# Fitting a minibinder to a Haladaptatus HTH domain-containing protein

How does a binder cover a surface where nonpolar side chains lie among charged and aromatic ones? It must shield the greasy parts from water without stranding polar groups that need partners. That is the problem posed by this site on an HTH domain-containing protein from an unclassified Haladaptatus.

Target sequence: MRDTTVSRVELFYRAHAPDVARVSQDLVIDRLDELDHAGAVRMEKHLWPNRIVLEDDHDESTTLALDSYVAFTQWAREHRVELAPYFHIHECHWFTGEDCTELVLPVMCLAAYDDRDHLVNVLPHTADGRHVSVVEFVASLEANAGRTTPPAV

Starting minibinder, 93 residues: SYDEEEALRLIEELVAALRKTADSPSIELSPEAVKIAEKIHVHFKKLSPEAKNRVRKRAALEFEKNGLSKYLATGNDYDENGELTPLRRAFEN

All structures and binding outcomes here are model predictions, and experiments might show otherwise. Each variant is built from, and compared with, the best design so far, called the working design. Residues belong to the binder unless marked as the target's.

## F91L

Can leucine replace the aromatic ring at position 91 in helix 5?

Result: The variant underperforms in silico and is dropped. F91 rests against target V20, whereas the leucine variant cannot be placed reliably. The larger ring may cover this valine better.

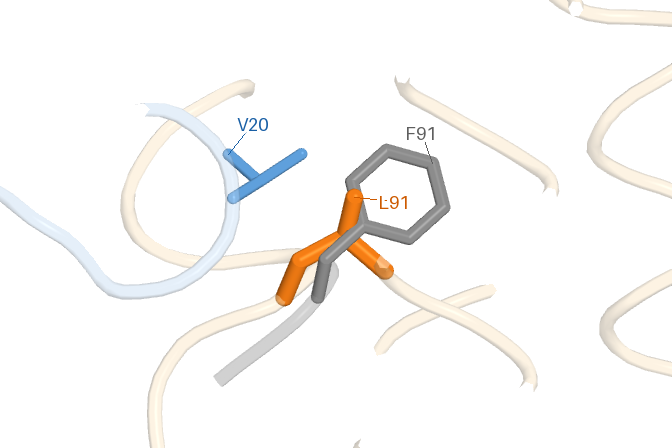
F91L beside target V20, with the old side chain gray, the new one orange and target residues blue. Dashes in these pictures mark polar contacts in a single prediction; the text follows the consensus of the predictions, so the two can differ.

## S24L

What happens when loop residue S24 becomes leucine?

Result: The prediction is about the same, so serine stays. Neither side chain holds a steady contact with the target, which probably leaves the added carbons nothing to cover.

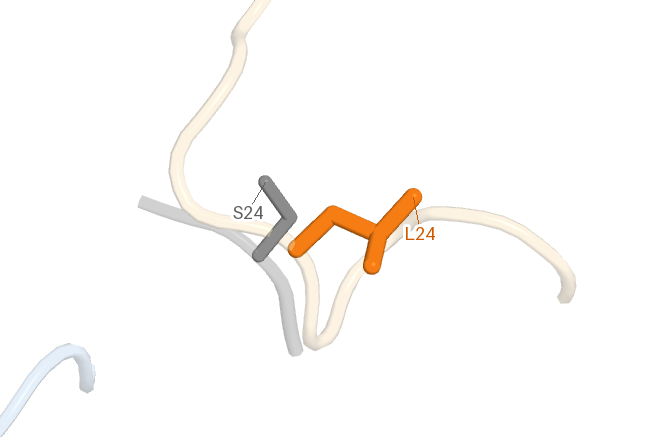
S24L, with no target residue near enough to draw.

## D77V

How does valine fare in place of loop residue D77?

Result: By the model, this variant is less likely to bind. D77 forms a salt bridge with target R14 and lies against target P18. Valine cannot pair with arginine, a plausible reason why the binder's placement becomes uncertain. D77 stays.

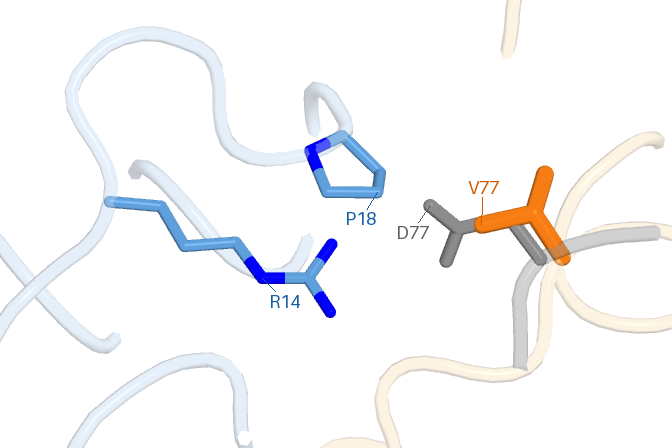
D77V with target R14 and P18.

## G75A

What does a methyl group do at loop residue G75?

Result: G75A underperforms in silico and is discarded. The glycine backbone hydrogen-bonds to target R14, while alanine yields no dependable binding arrangement. The loop may need glycine's small size or unusual backbone freedom.

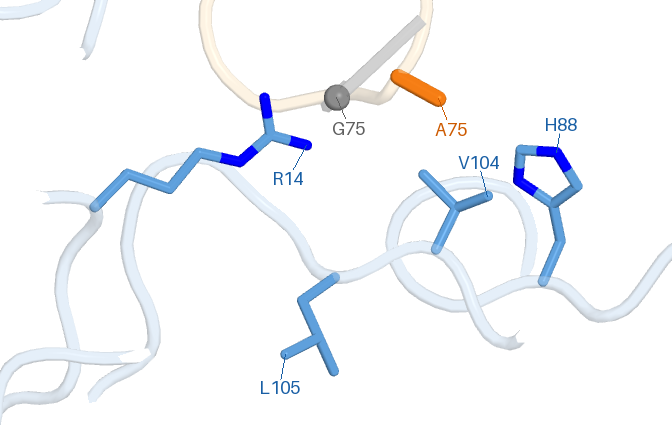
G75A with target R14, H88, V104 and L105.

## P25A and R56Q

What follows from pairing P25A in a loop with R56Q in helix 3?

Result: The pair performs about level with the working design and is not kept. Position 25 grazes target P85 either way. R56 lies against target D19 and forms a salt bridge with it, while Q56 only brushes target D19, V20 and V23. That bridge seems dispensable in this combination.

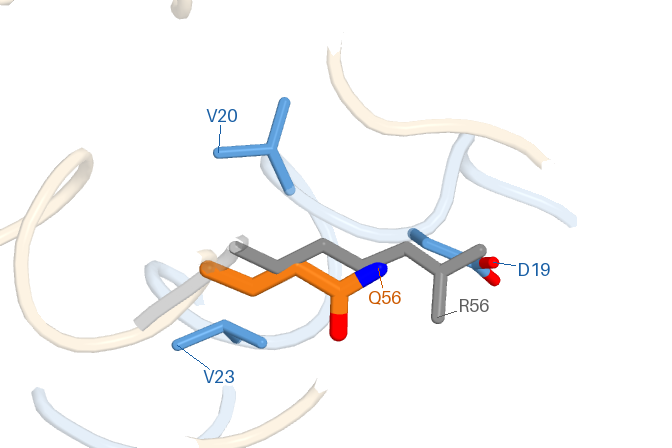
R56Q with target D19, V20 and V23.

## F91R

Does arginine suit position 91 in helix 5?

Result: The model makes F91R less likely to bind, so phenylalanine remains. The contact with target V20 gives way to an uncertain placement. With leucine also faring worse, this position appears to prefer a broad nonpolar ring.

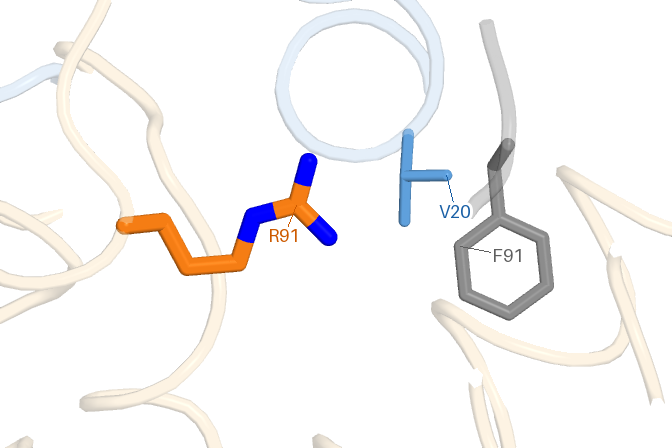
F91R laid onto the earlier design's pose, with target V20.

## A60T

How does helix 3 respond to threonine in place of A60?

Result: Predicted binding hardly changes, and alanine stays. Threonine keeps the contact with target V23 and reaches target S24, while K70 gains a backbone hydrogen bond to target H131. Extra contacts need not make a better design.

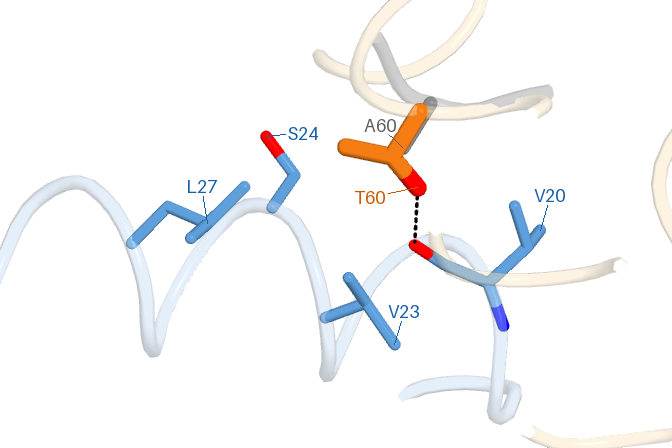
A60T with target V20, V23, S24 and L27.

## E92R

What does reversing the charge of loop residue E92 do?

Result: E92R underperforms in silico and is dropped. E92 sits near the like charge of target D19, but also hydrogen-bonds to that residue's backbone. With arginine, the model finds no convincing placement. The hydrogen bond may matter more than the repulsion.

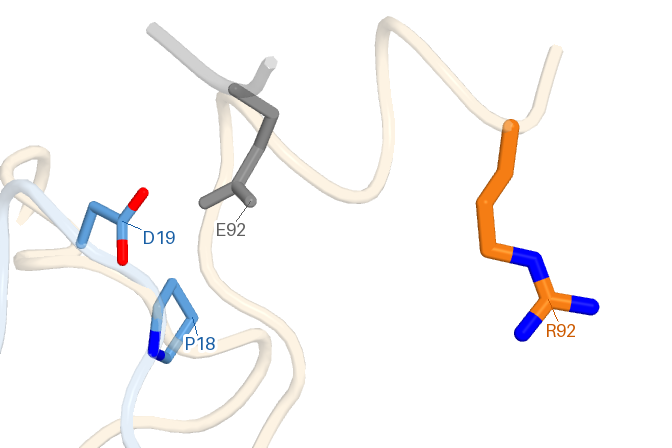
E92R laid onto the earlier design's pose, with target P18 and D19.

## T74A

What comes of trimming loop residue T74 to alanine?

Result: The variant is about as likely to bind, by the model, and is not adopted. Faint contacts with target P85 and V107 give way to packing against target Y86. Elsewhere, L61 meets target L27 and K70 gains a backbone hydrogen bond to target H131, without evident benefit.

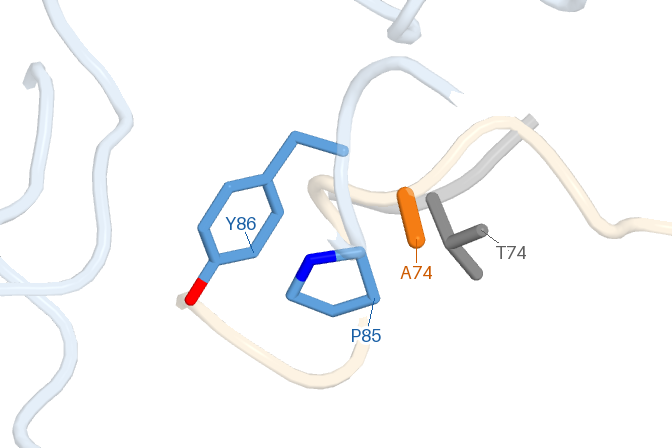
T74A with target P85 and Y86.

## I27V and R88F

How do I27V in a loop and R88F in helix 5 fare together?

Result: This variant outperforms the working design in silico by a large margin and replaces it. V27 settles against target P85, which I27 only skims. R88 contacts target P18, whereas F88 spans target P18, V20 and A21, a nonpolar patch that plausibly suits an uncharged ring.

Elsewhere, L61 meets target L27, L84 meets target P18, and E64 forms a salt bridge with target R31. Hydrogen bonds from S69 to target H131 and from G75 to target R14 disappear, as does the contact of A73 with target Y86. Neither swap is tested alone, so the credit belongs to the pair.

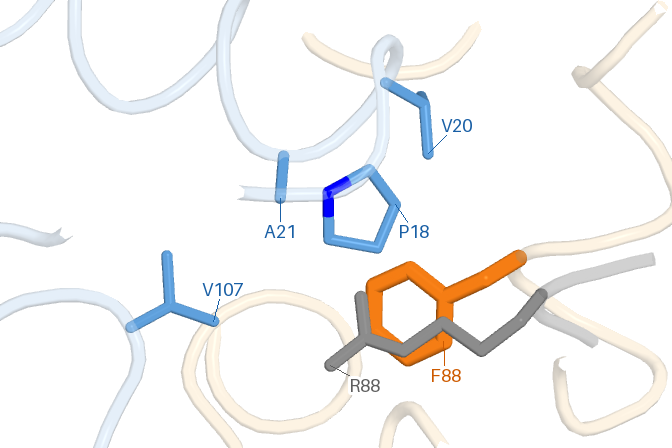
R88F with target P18, V20, A21 and V107.

## S69T

Does threonine in place of S69 make a difference in helix 4?

Result: S69T is more likely to bind, by the model, and is carried forward. Both residues make only glancing contact with target H131, S133 and V135, so the contacts do not explain the gain.

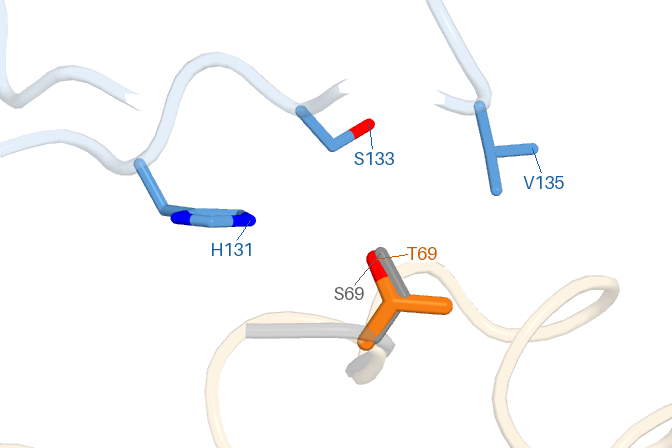
S69T with target H131, S133 and V135.

## L84F

What does phenylalanine do in place of loop residue L84?

Result: The two designs roughly tie in silico, and leucine stays. Both side chains lie against target P18, suggesting that leucine already supplies enough nonpolar surface.

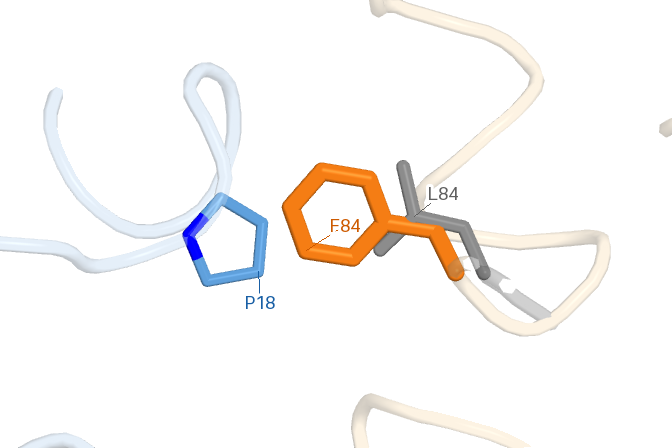
L84F with target P18.

## K70H

How does histidine compare with K70 in helix 4?

Result: K70H outperforms in silico and joins the working design. K70 contacts target H131 and makes a backbone hydrogen bond to it. H70 lacks that bond but touches both target Y86 and H131, while binder S24 and P25 gain backbone hydrogen bonds to target H131. A compact ring may fit these aromatic neighbours better than a flexible lysine.

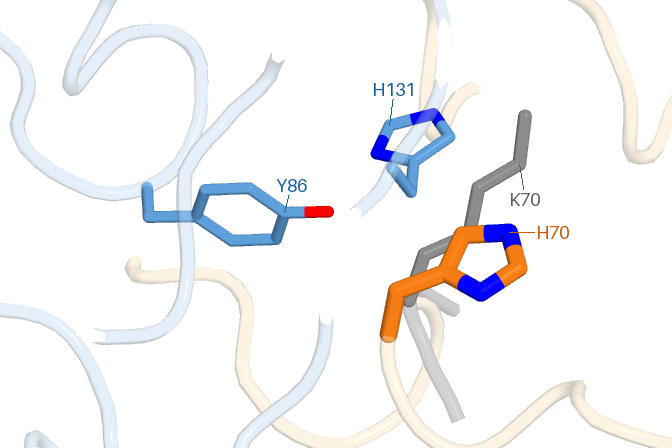
K70H with target Y86 and H131.

## T74A with H70 in place

Does the loop swap T74A behave differently in the updated working design?

Result: Again the prediction scarcely moves, so T74 stays. Alanine trades light contacts with target P85, Y86, P106 and V107 for firmer contact with target Y86. L72 reaches target S24 and Y78 reaches target P18, but F88 loses target V20. These changes may offset one another.

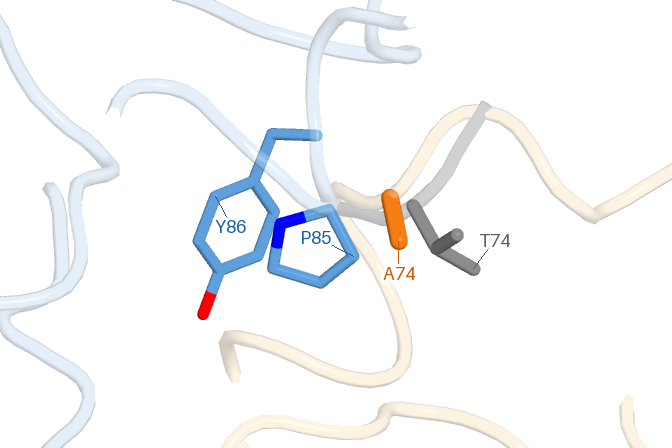
T74A with target P85 and Y86.

## N53E and T74A

What if N53E in helix 3 accompanies the same loop swap?

Result: The model rates binding about equally likely, and neither swap is kept. N53 has no lasting target contact, and E53 merely grazes target V23. A74 again settles against target Y86. R56 gains target V23, and A60 and L72 gain target S24, perhaps balanced by P25 losing target G129 and F88 losing target V20.

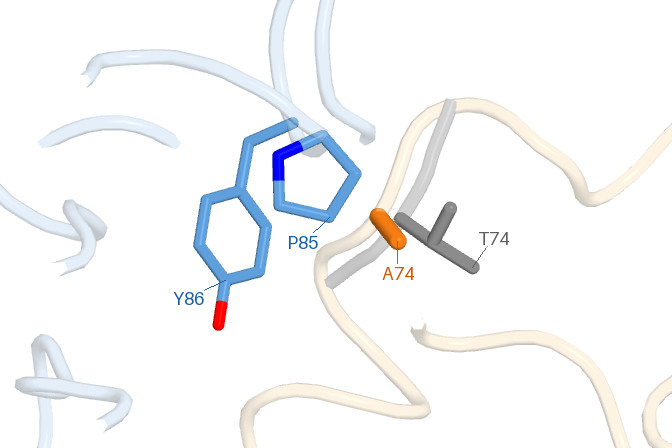
T74A, from the paired swap, with target P85 and Y86.

## R56H and H70Q

What is the effect of combining R56H in helix 3 with H70Q in helix 4?

Result: The pair underperforms in silico and is set aside. H56 touches target D19 and V20 but lacks arginine's salt bridge. Q70 keeps the contacts with target Y86 and H131, and L72 gains target V20. Losing the bridge, the ring at 70 or both could be responsible, though the level outcome with P25A and R56Q cautions against blaming the bridge alone.

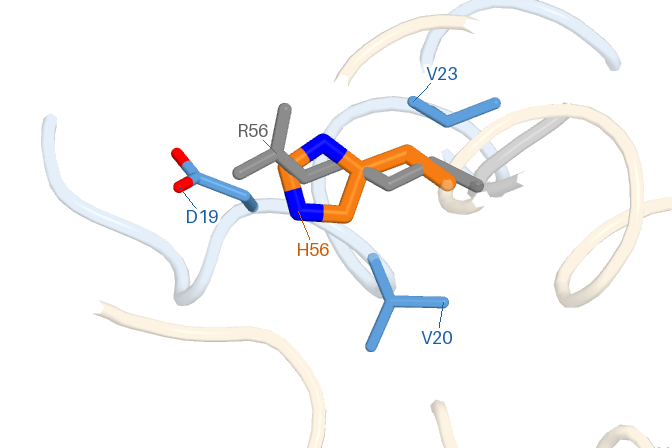
R56H with target D19, V20 and V23.

## G75Y

How does tyrosine fare in place of loop residue G75?

Result: By the model, G75Y is less likely to bind, so glycine stays. The backbone hydrogen bond to target R14, present again in the working design, survives, and tyrosine adds contacts with target P85, Y86, H88 and V104. L72, A73 and T74 gain target S24, M108 and Y86 respectively, while P25 loses target G129 and F88 loses target V20. Since alanine also fares worse, a side chain here may strain the loop.

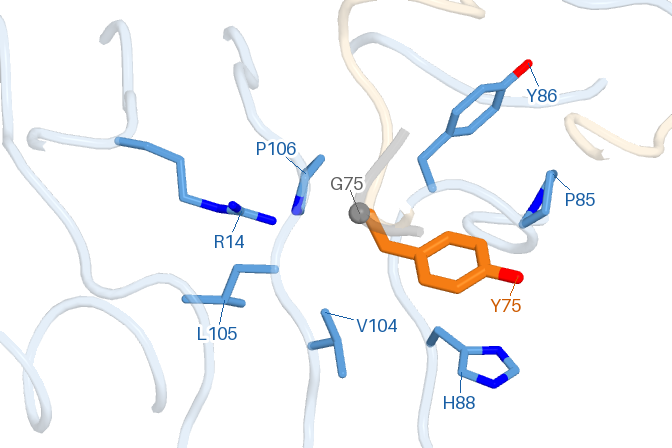
G75Y with target R14, P85, Y86, H88, V104, L105 and P106.

## The final design

The best design carries I27V, S69T, K70H and R88F. It far outperforms the start in silico, and its interface is predicted with confidence.

Final sequence: SYDEEEALRLIEELVAALRKTADSPSVELSPEAVKIAEKIHVHFKKLSPEAKNRVRKRAALEFEKNGLTHYLATGNDYDENGELTPLFRAFEN

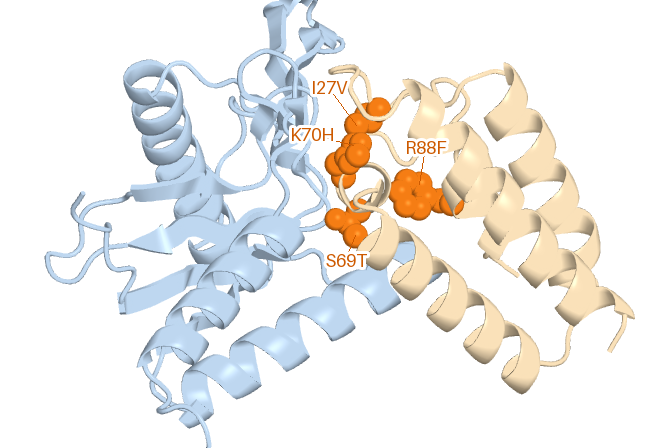
The final complex, with the target pale blue, the binder pale orange and side chains that differ from the start as orange spheres.

## What this target wants from a binder

The predictions favor aromatic cover for target P18, V20 and A21, supplied by F88 and F91. The gain with F88 is seen only together with V27, a small branched residue against target P85. They also favor histidine at 70, beside target Y86 and H131, and threonine at 69, which finally rests against target V135. Nonpolar A60 and L61 cover target V23 and L27.

Among polar contacts, the predictions favor acidic D77 opposite target R14, glycine at 75 with its backbone bond to that arginine, and E92 at the backbone of target D19. E64 and R56 add salt bridges to target R31 and D19, though the latter appears less critical.

The swaps to avoid, by the model, are leucine or arginine at 91, valine at 77, arginine at 92, alanine or tyrosine at 75, and R56H combined with H70Q. Extra bulk at 24, 60 or 84 brings no clear predicted gain, and neither does trimming 74.